The target is an MbcA/ParS/Xre antitoxin family protein from an unclassified Aliiroseovarius.

Target sequence: MSNDDTKADIAEKAAILTKTALRAADQLGVCSNALGKILGVSASQISRFNAGAAVIDPRSKAGELAGLFLRAHQSLVTISGGNDGVARSWVSSPNIALGARPVDQMTTVKGLIQVVAYLDTRREPF

Starting antibody Fv, numbered sequentially along each chain: VH: EVQLVESGGGLVQPGGSLRLSCAASGYIISKSQLHWVRQAPGKGLEWVARVIPSLGSTSYNQKFKGRFTLSVDNSKNTAYLQMNSLRAEDTAVYYCARGMLGWWGQGTLVTVSS VL: DIQMTQSPSSLSASVGDRVTITCRSSQSIGAFLGNIYLHWYQQKPGKAPKLLIYTASKLQSGVPSRFSGSGSGTDFTLTISSLQPEDFATYFCSQSQDEPWTFGQGTKVEIK

Modelled complex:
């Protein structure tokens, strides 16, 4: 496997991952500070992602957390039937089962996994 | 065709242990949540536990207080329910079920008796 | 835990009858992003439960249209519009809103 092919493939995946994560955060009303905590990066790094000055490495810890965040977003889109307002409201509203607002729960690795699991058990087809 | 086949049931004495298997075919077990549900003879249904294999996330009915452990072996496309410290009231048919309980196995009978 | 209570516990009916079974939850089964996680199952002796109705009112694939579900909040209903010989079974409601997932005690539908 050539270095050039692997490097180009990773760069493309990183660009797609970055754009997709930022779009999902915007659709869910997740601000840059919260997104930084979810991805385990600084708010200044989120600013660099938004400006196109950096990308999320899909192989990094931030890349893994971005994958989980996107899984939660996709579940919300599926469950809500694409209703962004309903999904946005859910993310920012206290949830008794989670013991917090979902957006706050997602700021730790354990909490993010709990949110993904919560949504998975409600998304899967019969 | 999706199939779930439970096995490993049988007669066991109180205080004993048993491991149930749920062999999945027609889908990849790691792609869907899996549950164990039991039914005592002539009684209703009781949710035992579930796993989301891709997350390694498990949840248990607290009624069983750590006596039961759910695990998954992806290479064998099989889930397991390890049951320890068994009691007479654990006598039931044990079902595994996929997803939101839309697909069920045929069950395996566990009898806990002297 | 959410407790599910069915009524009646049993009933006798003739082929062609309209049958109504109710399920009441100890807590509201609220809409989650528009979905009410309340389900109905049919079980025949020696067989695993079979899903009939999911999310309160949606018919599972392959289930005859004589089965229907309705309700919200704490009160839910399964209706069989014209009972058929193969419908003599035990019916359970369940909720999947909160873990532990819980089931009603069942309603046995017998031949009169």
């Amino acid at each position: 496997m050539s270095n050039d092919d692997t490097k180009a493939d990773i760069a493309e995946k990183a660009a797609i991952l970055t754009k997709t994560a930022l779009r999902a955060a915007d659709q869910l009303g997740v601000c840059s500070n919260a997104l930084g905590k979810i991805l385990g990066v600084s708010a200044s790094q989120i600013s660099r992602f938004n400006a196109g000055a950096a990308v999320i490495d899909p192989r990094s810890k931030a890349g893994e957390l971005a994958g989980l965040f996107l899984r939660a977003h996709q579940s919300l889109v599926t469950i809500s039937g694409g209703n962004d307002g309903v999904a946005r409201s859910w993310v920012s509203s206290p949830n008794i089962a989670l013991g917090a607002r979902p957006v706050d729960q997602m700021t730790t690795v354990k909490g993010l996994i709990q949110v993904v699991a919560y949504l998975d058990t409600r998304r899967e087809p019969f | 065709e999706v199939q779930l086949v439970e096995s490993g049931g049988g007669l066991v004495q109180p205080g004993g242990s048993l491991r149930l298997s749920c062999a999945a075919s027609g889908y990849i077990i790691s792609k869907s949540q899996l549950h164990w549900v039991r039914q005592a003879p002539g009684k209703g249904l009781e949710w035992v536990a579930r796993v989301i294999p891709s997350l390694g996330s498990t949840s248990y009915n607290q009624k069983f207080k750590g006596r039961f452990t759910l695990s998954v072996d992806n290479s064998k496309n099989t889930a397991y329910l390890q049951m320890n410290s068994l009691r007479a009231e654990d006598t039931a048919v044990y079902y595994c079920a996929r997803g939101m309980l839309g697909w069920w196995g045929q069950g395996t009978l566990v009898t806990v008796s002297s | 835990d959410i407790q599910m209570t069915q009524s009646p516990s049993s009933l006798s009916a003739s082929v062609g009858d309209r049958v109504t079974i109710t399920c009441r939850s100890s807590q509201s089964i609220g809409a989650f992003l528009g979905n009410i996680y309340l389900h109905w199952y049919q079980q025949k002796p020696g067989k695993a439960p079979k899903l009939l109705i999911y999310t309160a009112s949606k018919l599972q694939s392959g289930v005859p249209s004589r089965f229907s579900g309705s309700g919200s909040g704490t009160d839910f209903t399964l209706t069989i519009s014209s009972l058929q010989p193969e419908d003599f079974a035990t019916y359970f409601c369940s909720q999947s809103q909160d873990e532990p997932w819980t089931f009603g005690q069942g309603t046995k539908v017998e031949i009169k």

Every structure and effect described here comes from comparing computed predictions, not from measurement.

The first mutant combines light-chain F32W and S96N. In the starting design, our baseline, Phe32 rests against the target's Ile79, Trp90, Tyr118, Leu119 and Arg122, while Ser96 grazes Arg122. The mutant ranks worse. Trp32 keeps the same partners and Asn96 makes only faint contact, but light-chain Leu33 loses the target's Trp90. The larger ring may crowd its neighbor, though either mutation could be responsible.

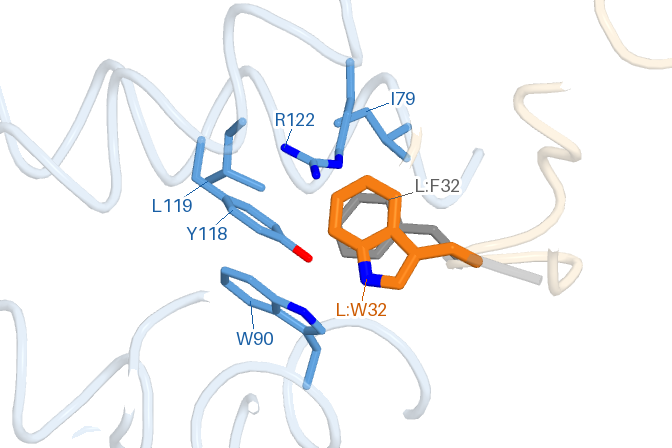
Light-chain F32W, with the old side chain in gray, the new one in orange, and target Ile79, Trp90, Tyr118, Leu119 and Arg122 in blue. These views use one predicted model apiece and draw its polar contacts as dashes; only those that persist from model to model count as bonds in the text.

Light-chain F32Y adds just a hydroxyl to the ring in that same patch. This is predicted to impair binding severely. Tyr32 only skims the target's Trp90, Asn95 and Tyr118, and light-chain Leu33 loses target Ser80. The largely hydrophobic site probably cannot accommodate the longer ring with its polar tip.

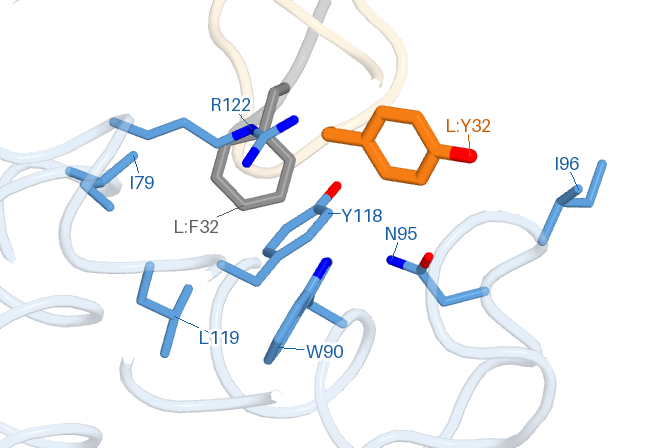
Light-chain F32Y among target residues including Trp90, Asn95 and Tyr118.

Next come heavy-chain S32T and light-chain S96D. The heavy-chain serine hydrogen-bonds to the target's Glu124, and the light-chain one brushes its Arg122. The pair is computed to be unfavorable. Thr32 has no stable partner, heavy-chain Gln33 lets go of Glu124, and Asp96 only grazes target Thr121 and Arg122. A charge placed at the interface without a salt bridge may be costly, but the two effects cannot be separated.

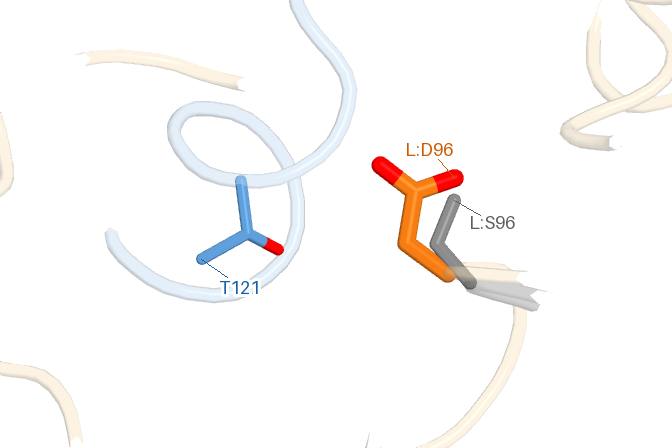
Light-chain S96D beside target Thr121.

Heavy-chain S54L replaces a serine that hydrogen-bonds to the target's Arg71, while light-chain W101F shrinks a ring in faint contact with its Thr121. The result is a far poorer predicted binder. Both new residues lie against those same partners, but the hydrogen bond is gone, as are other contacts, including heavy-chain Leu55 with Arg71. Depriving the arginine of its polar partner is one plausible cause.

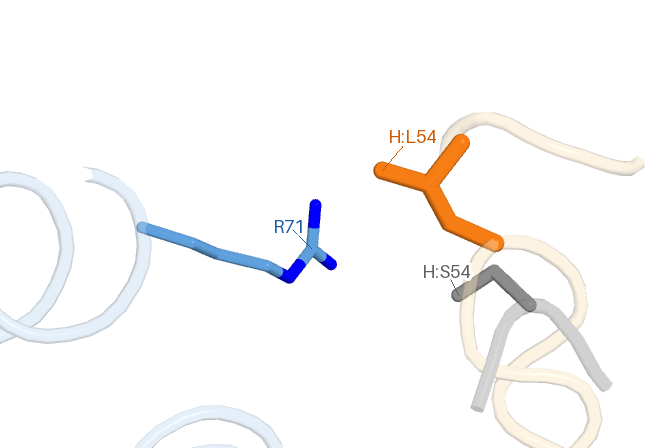
Heavy-chain S54L beside target Arg71.

Light-chain L33V and N35T alter one loop. Leu33 touches the target's Ile79, Ser80, Val86 and Trp90, and Asn35 hydrogen-bonds to the Ile79 backbone. This mutant ranks worse, leaving the starting design as the baseline. Val33 misses Trp90 and Thr35 makes no lasting contact, which suggests that the shorter side chains lack the necessary reach.

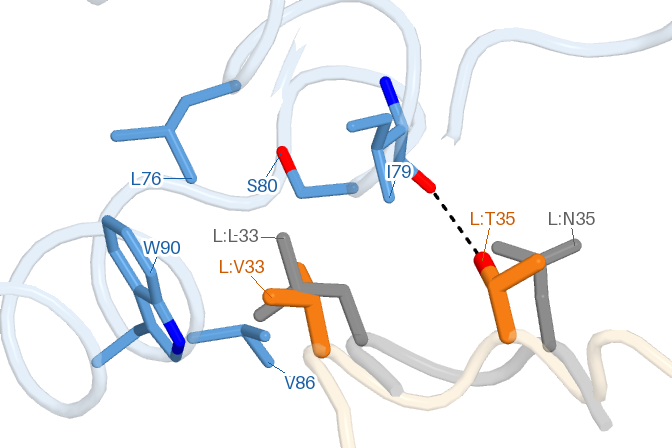
Light-chain L33V and N35T with target Leu76, Ile79, Ser80, Val86 and Trp90.

Heavy-chain S32D and light-chain F32I replace, respectively, the serine bonded to target Glu124 and the ring in the patch around target Trp90 and Tyr118. Together they are predicted to improve binding, and both enter the baseline. Ile32 touches only the target's Tyr118 and Arg122, Asp32 has no steady partner, and heavy-chain Gln33 again loses Glu124. These thinner contacts do not explain the gain, and neither mutation can take sole credit. They do suggest that the original bonds to Glu124 are dispensable.

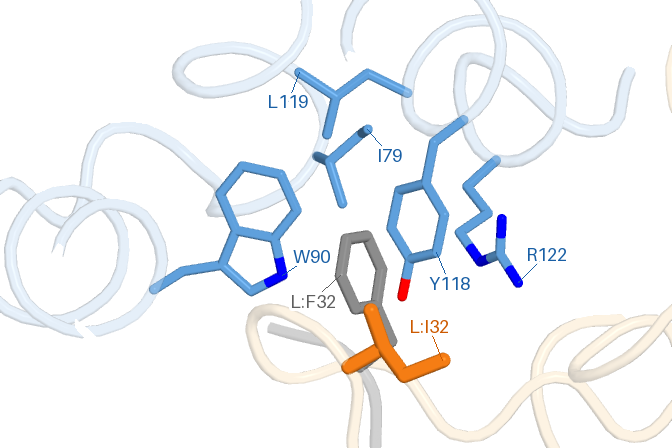
Light-chain F32I with target Ile79, Trp90, Tyr118, Leu119 and Arg122.

In the heavy chain, L55R is paired with W103F. Leu55 nestles against the target's Arg71, Val116 and Ala117, and Trp103 against its Phe126. The mutant ranks far worse. Arg55 forms a salt bridge with target Asp120 but sits near the positive Arg71, which loses its hydrogen bond to heavy-chain Ser54. Phe103 has no stable contact. Charge repulsion and lost packing may outweigh the new bridge.

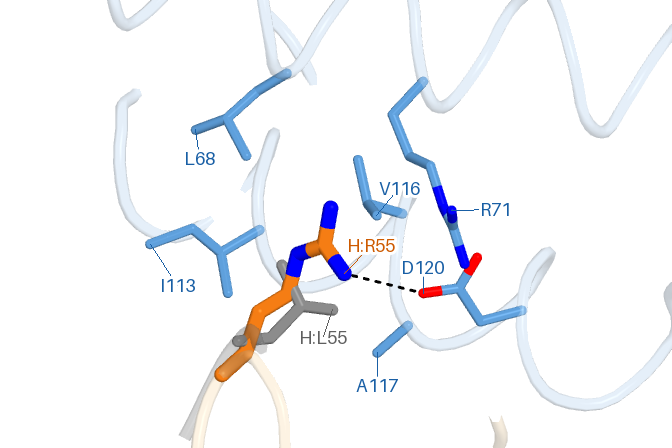
Heavy-chain L55R among target residues including Arg71, Val116 and Asp120.

Light-chain I32Y and N35H change the isoleucine on the target's Tyr118 and Arg122 and the asparagine bonded to its Ile79 backbone. The combination is computed to be unfavorable. His35 preserves that bond, while Tyr32 trades Arg122 for target Asn95 and a hydrogen bond to the target's Ile96 backbone. Light-chain Leu33 loses target Val86, so the bulkier pair may seat the loop less well.

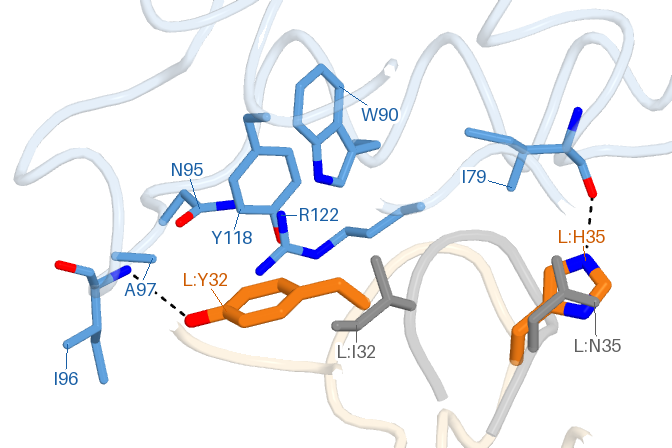
Light-chain I32Y and N35H with target residues including Ile79, Asn95, Ile96 and Tyr118.

Light-chain Y54Q changes a framework tyrosine that leans on the target's terminal Phe126. This mutant is a better predicted binder and becomes the baseline. Gln54 lies against target Glu124 and hydrogen-bonds to it. Heavy-chain Met100 also gains the target's Arg123 and Glu124, and heavy-chain Asp32 gains its Pro125. An amide is a good donor for a carboxylate, and this one seems to help the target's tail settle against both chains.

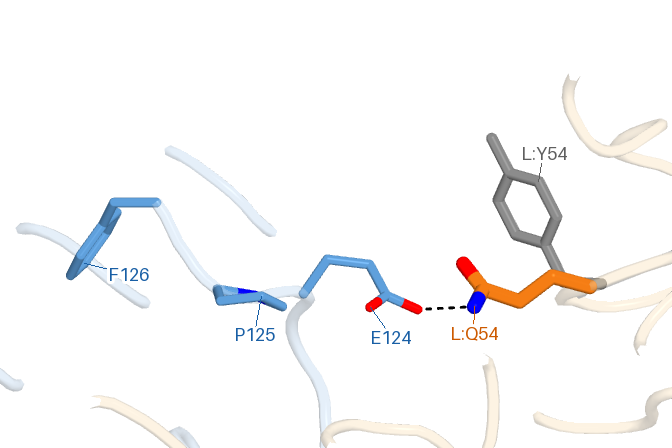
Light-chain Y54Q with target Glu124, Pro125 and Phe126.

Heavy-chain S57T comes with light-chain L33N. Ser57 hardly reaches the target's Ala117, whereas Leu33 now sits among its Leu76, Ile79, Val86 and Trp90. The pair is predicted to impair binding greatly. The antibody shifts on the target, with Asn33 hydrogen-bonding to target Gln74 and Thr57 making no steady contact. The likeliest reading is that a polar amide cannot replace leucine as a hydrophobic anchor.

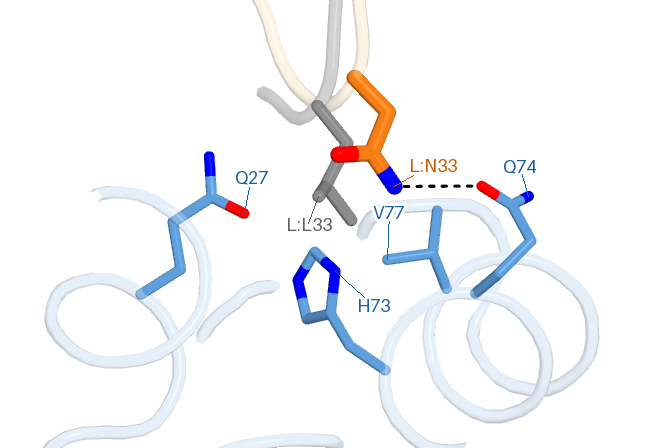
Light-chain L33N, with the old binder overlaid on the new pose, near target Gln27, His73, Gln74 and Val77.

Heavy-chain L55K alone replaces the leucine on the target's Arg71, Val116 and Ala117. It ranks far worse. Lys55 finds no stable partner, and although nearby residues gain contacts, heavy-chain Ser54 loses its bond to Arg71 and light-chain Gln54 its bond to target Glu124. A positive charge is probably a poor substitute for hydrophobic packing beside an arginine.

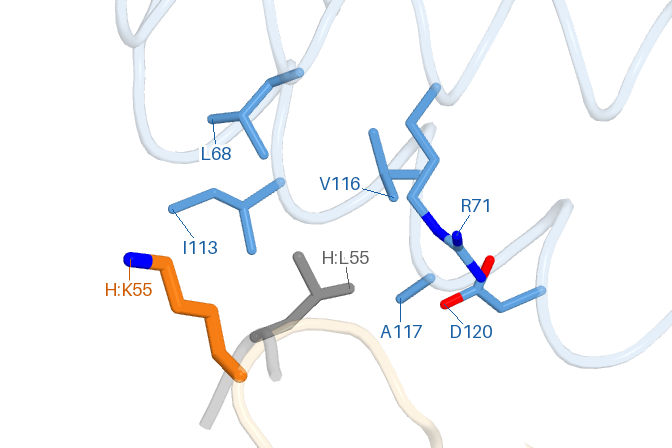
Heavy-chain L55K with target residues including Arg71, Val116 and Ala117.

Heavy-chain D32Y puts a ring where aspartate touches the target's Pro125. The mutation is computed to be strongly unfavorable. Tyr32 still meets Pro125, and target Phe126 gains contacts with both chains, but heavy-chain Met100 loses target Arg123. The tail may be rearranging, though the contacts do not explain so large a penalty.

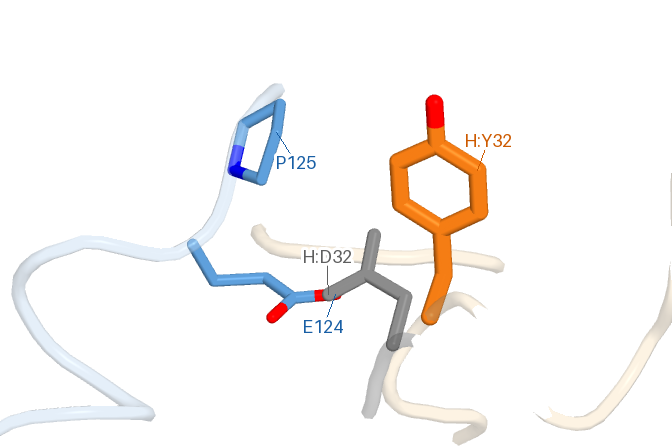
Heavy-chain D32Y beside target Glu124 and Pro125.

Light-chain I32Y now appears by itself, replacing the isoleucine against the target's Tyr118 and Arg122. It yields a much poorer predicted binder. Tyr32 merely brushes target Trp90, Asn95 and Tyr118, just as it does when it replaces phenylalanine. Two single mutants on different baselines thus suggest that tyrosine fits this patch badly.

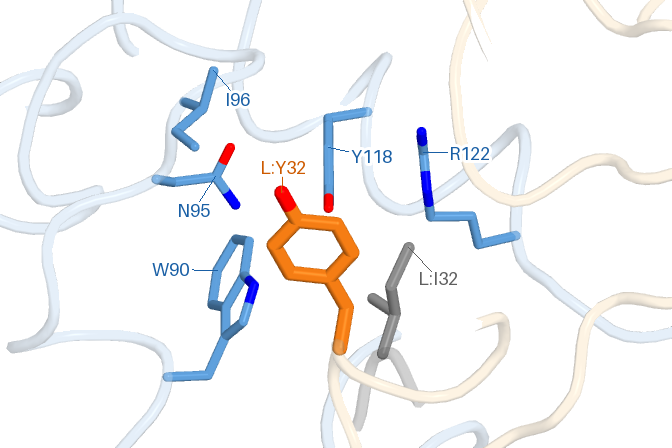
Light-chain I32Y with target Trp90, Asn95, Ile96, Tyr118 and Arg122.

Heavy-chain M100L is combined with light-chain I32T. Met100 runs along the target's Arg122, Arg123 and Glu124, and Ile32 touches its Tyr118 and Arg122. The mutant ranks far worse. Leu100 contacts only target Pro125, and Thr32 keeps only Tyr118. Glu124 gains a salt bridge with light-chain Lys58 but loses its bond to light-chain Gln54. Methionine's flexible reach, isoleucine's nonpolar bulk, or both may be needed here.

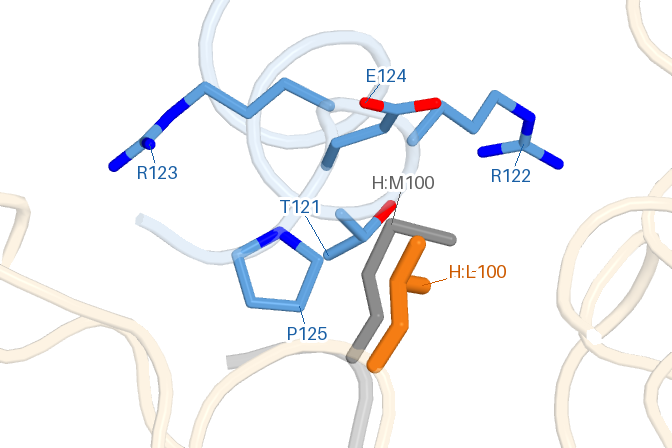
Heavy-chain M100L along target Thr121 through Pro125.

Heavy-chain S54D and L55F replace the serine bonded to the target's Arg71 and the leucine on its Arg71, Val116 and Ala117. They are predicted to impair binding sharply. Asp54 makes a salt bridge with Arg71, while Phe55 loses Ala117. The rigid ring may fit poorly, or the bridge may not repay the cost of stripping water from its charges.

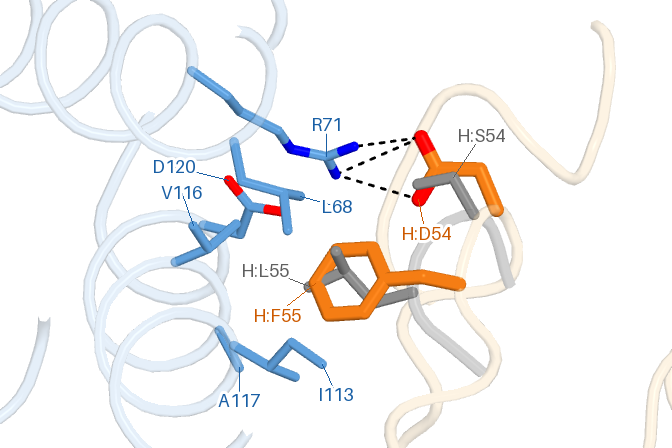
Heavy-chain S54D and L55F with target residues including Arg71, Val116 and Ala117.

Heavy-chain L55H swaps that same leucine, with the same partners, for a polar ring. This is a poorer predicted binder. His55 keeps the target's Ala117 and hydrogen-bonds to its Asp120, but gives up Arg71 and Val116. The new bond apparently does not make up for leucine's fit.

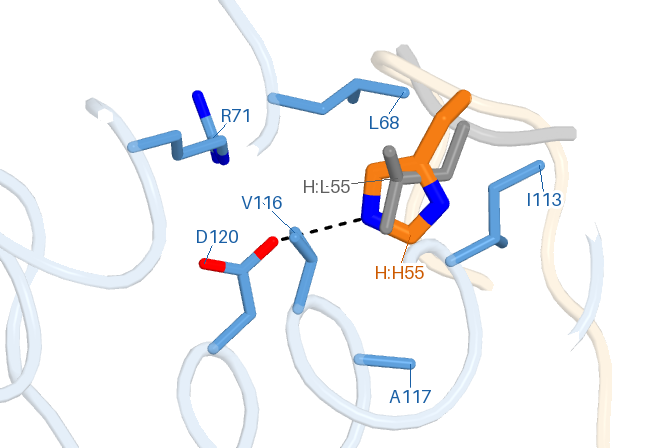
Heavy-chain L55H with target residues including Arg71, Ala117 and Asp120.

Heavy-chain R98K retains the charge of an arginine that rests on the target's Pro125. It ranks about the same and is not carried forward. Lys98 has no steady target contact, so that touch probably contributes little.

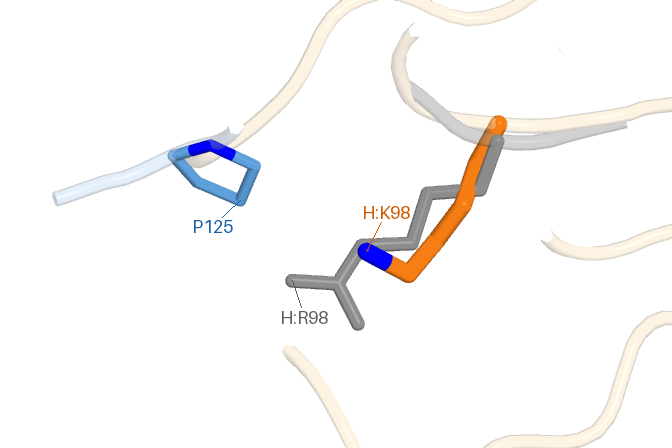
Heavy-chain R98K beside target Pro125.

The best design carries heavy-chain S32D with light-chain F32I and Y54Q. It ranks far better than the start, and its interface is predicted with confidence.

Final sequence: VH: EVQLVESGGGLVQPGGSLRLSCAASGYIISKDQLHWVRQAPGKGLEWVARVIPSLGSTSYNQKFKGRFTLSVDNSKNTAYLQMNSLRAEDTAVYYCARGMLGWWGQGTLVTVSS VL: DIQMTQSPSSLSASVGDRVTITCRSSQSIGAILGNIYLHWYQQKPGKAPKLLIQTASKLQSGVPSRFSGSGSGTDFTLTISSLQPEDFATYFCSQSQDEPWTFGQGTKVEIK

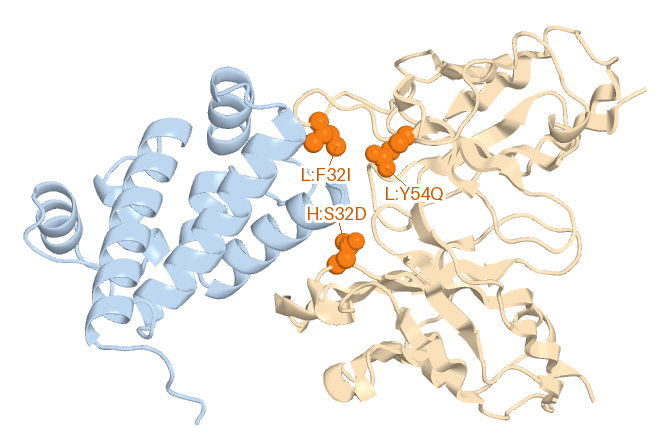
The whole final complex, with the target in pale blue, the antibody in pale orange, and the side chains changed from the start as orange spheres.

The predictions favor medium-sized aliphatic side chains against this target's helices. Light-chain Leu33 covers the target's Leu76, Ile79, Val86 and Trp90, light-chain Ile32 meets its Tyr118 and Arg122, and heavy-chain Leu55 fits against its Arg71, Val116 and Ala117. Leu55 has particularly good support, since every mutant replacing it ranks worse, including two that change nothing else.

Around these anchors, the favored hydrogen-bonding groups are neutral: heavy-chain Ser54 for target Arg71, light-chain Asn35 for the target's Ile79 backbone, and light-chain Gln54 for target Glu124, the only gain traced to a single mutation. Light-chain Tyr37 and Gln97 also hold target Arg122 in the model, though neither is varied. Along the target's tail, the predictions favor keeping flexible heavy-chain Met100 and compact heavy-chain Asp32.

They argue against tyrosine at position 32 of either chain and against positive or ring-bearing residues at heavy-chain 55. With less certainty, because the mutations come in pairs, they also disfavor shorter or polar residues at light-chain 33. A new salt bridge or hydrogen bond is not enough to improve predicted binding here, especially when it comes at the expense of well-fitted packing.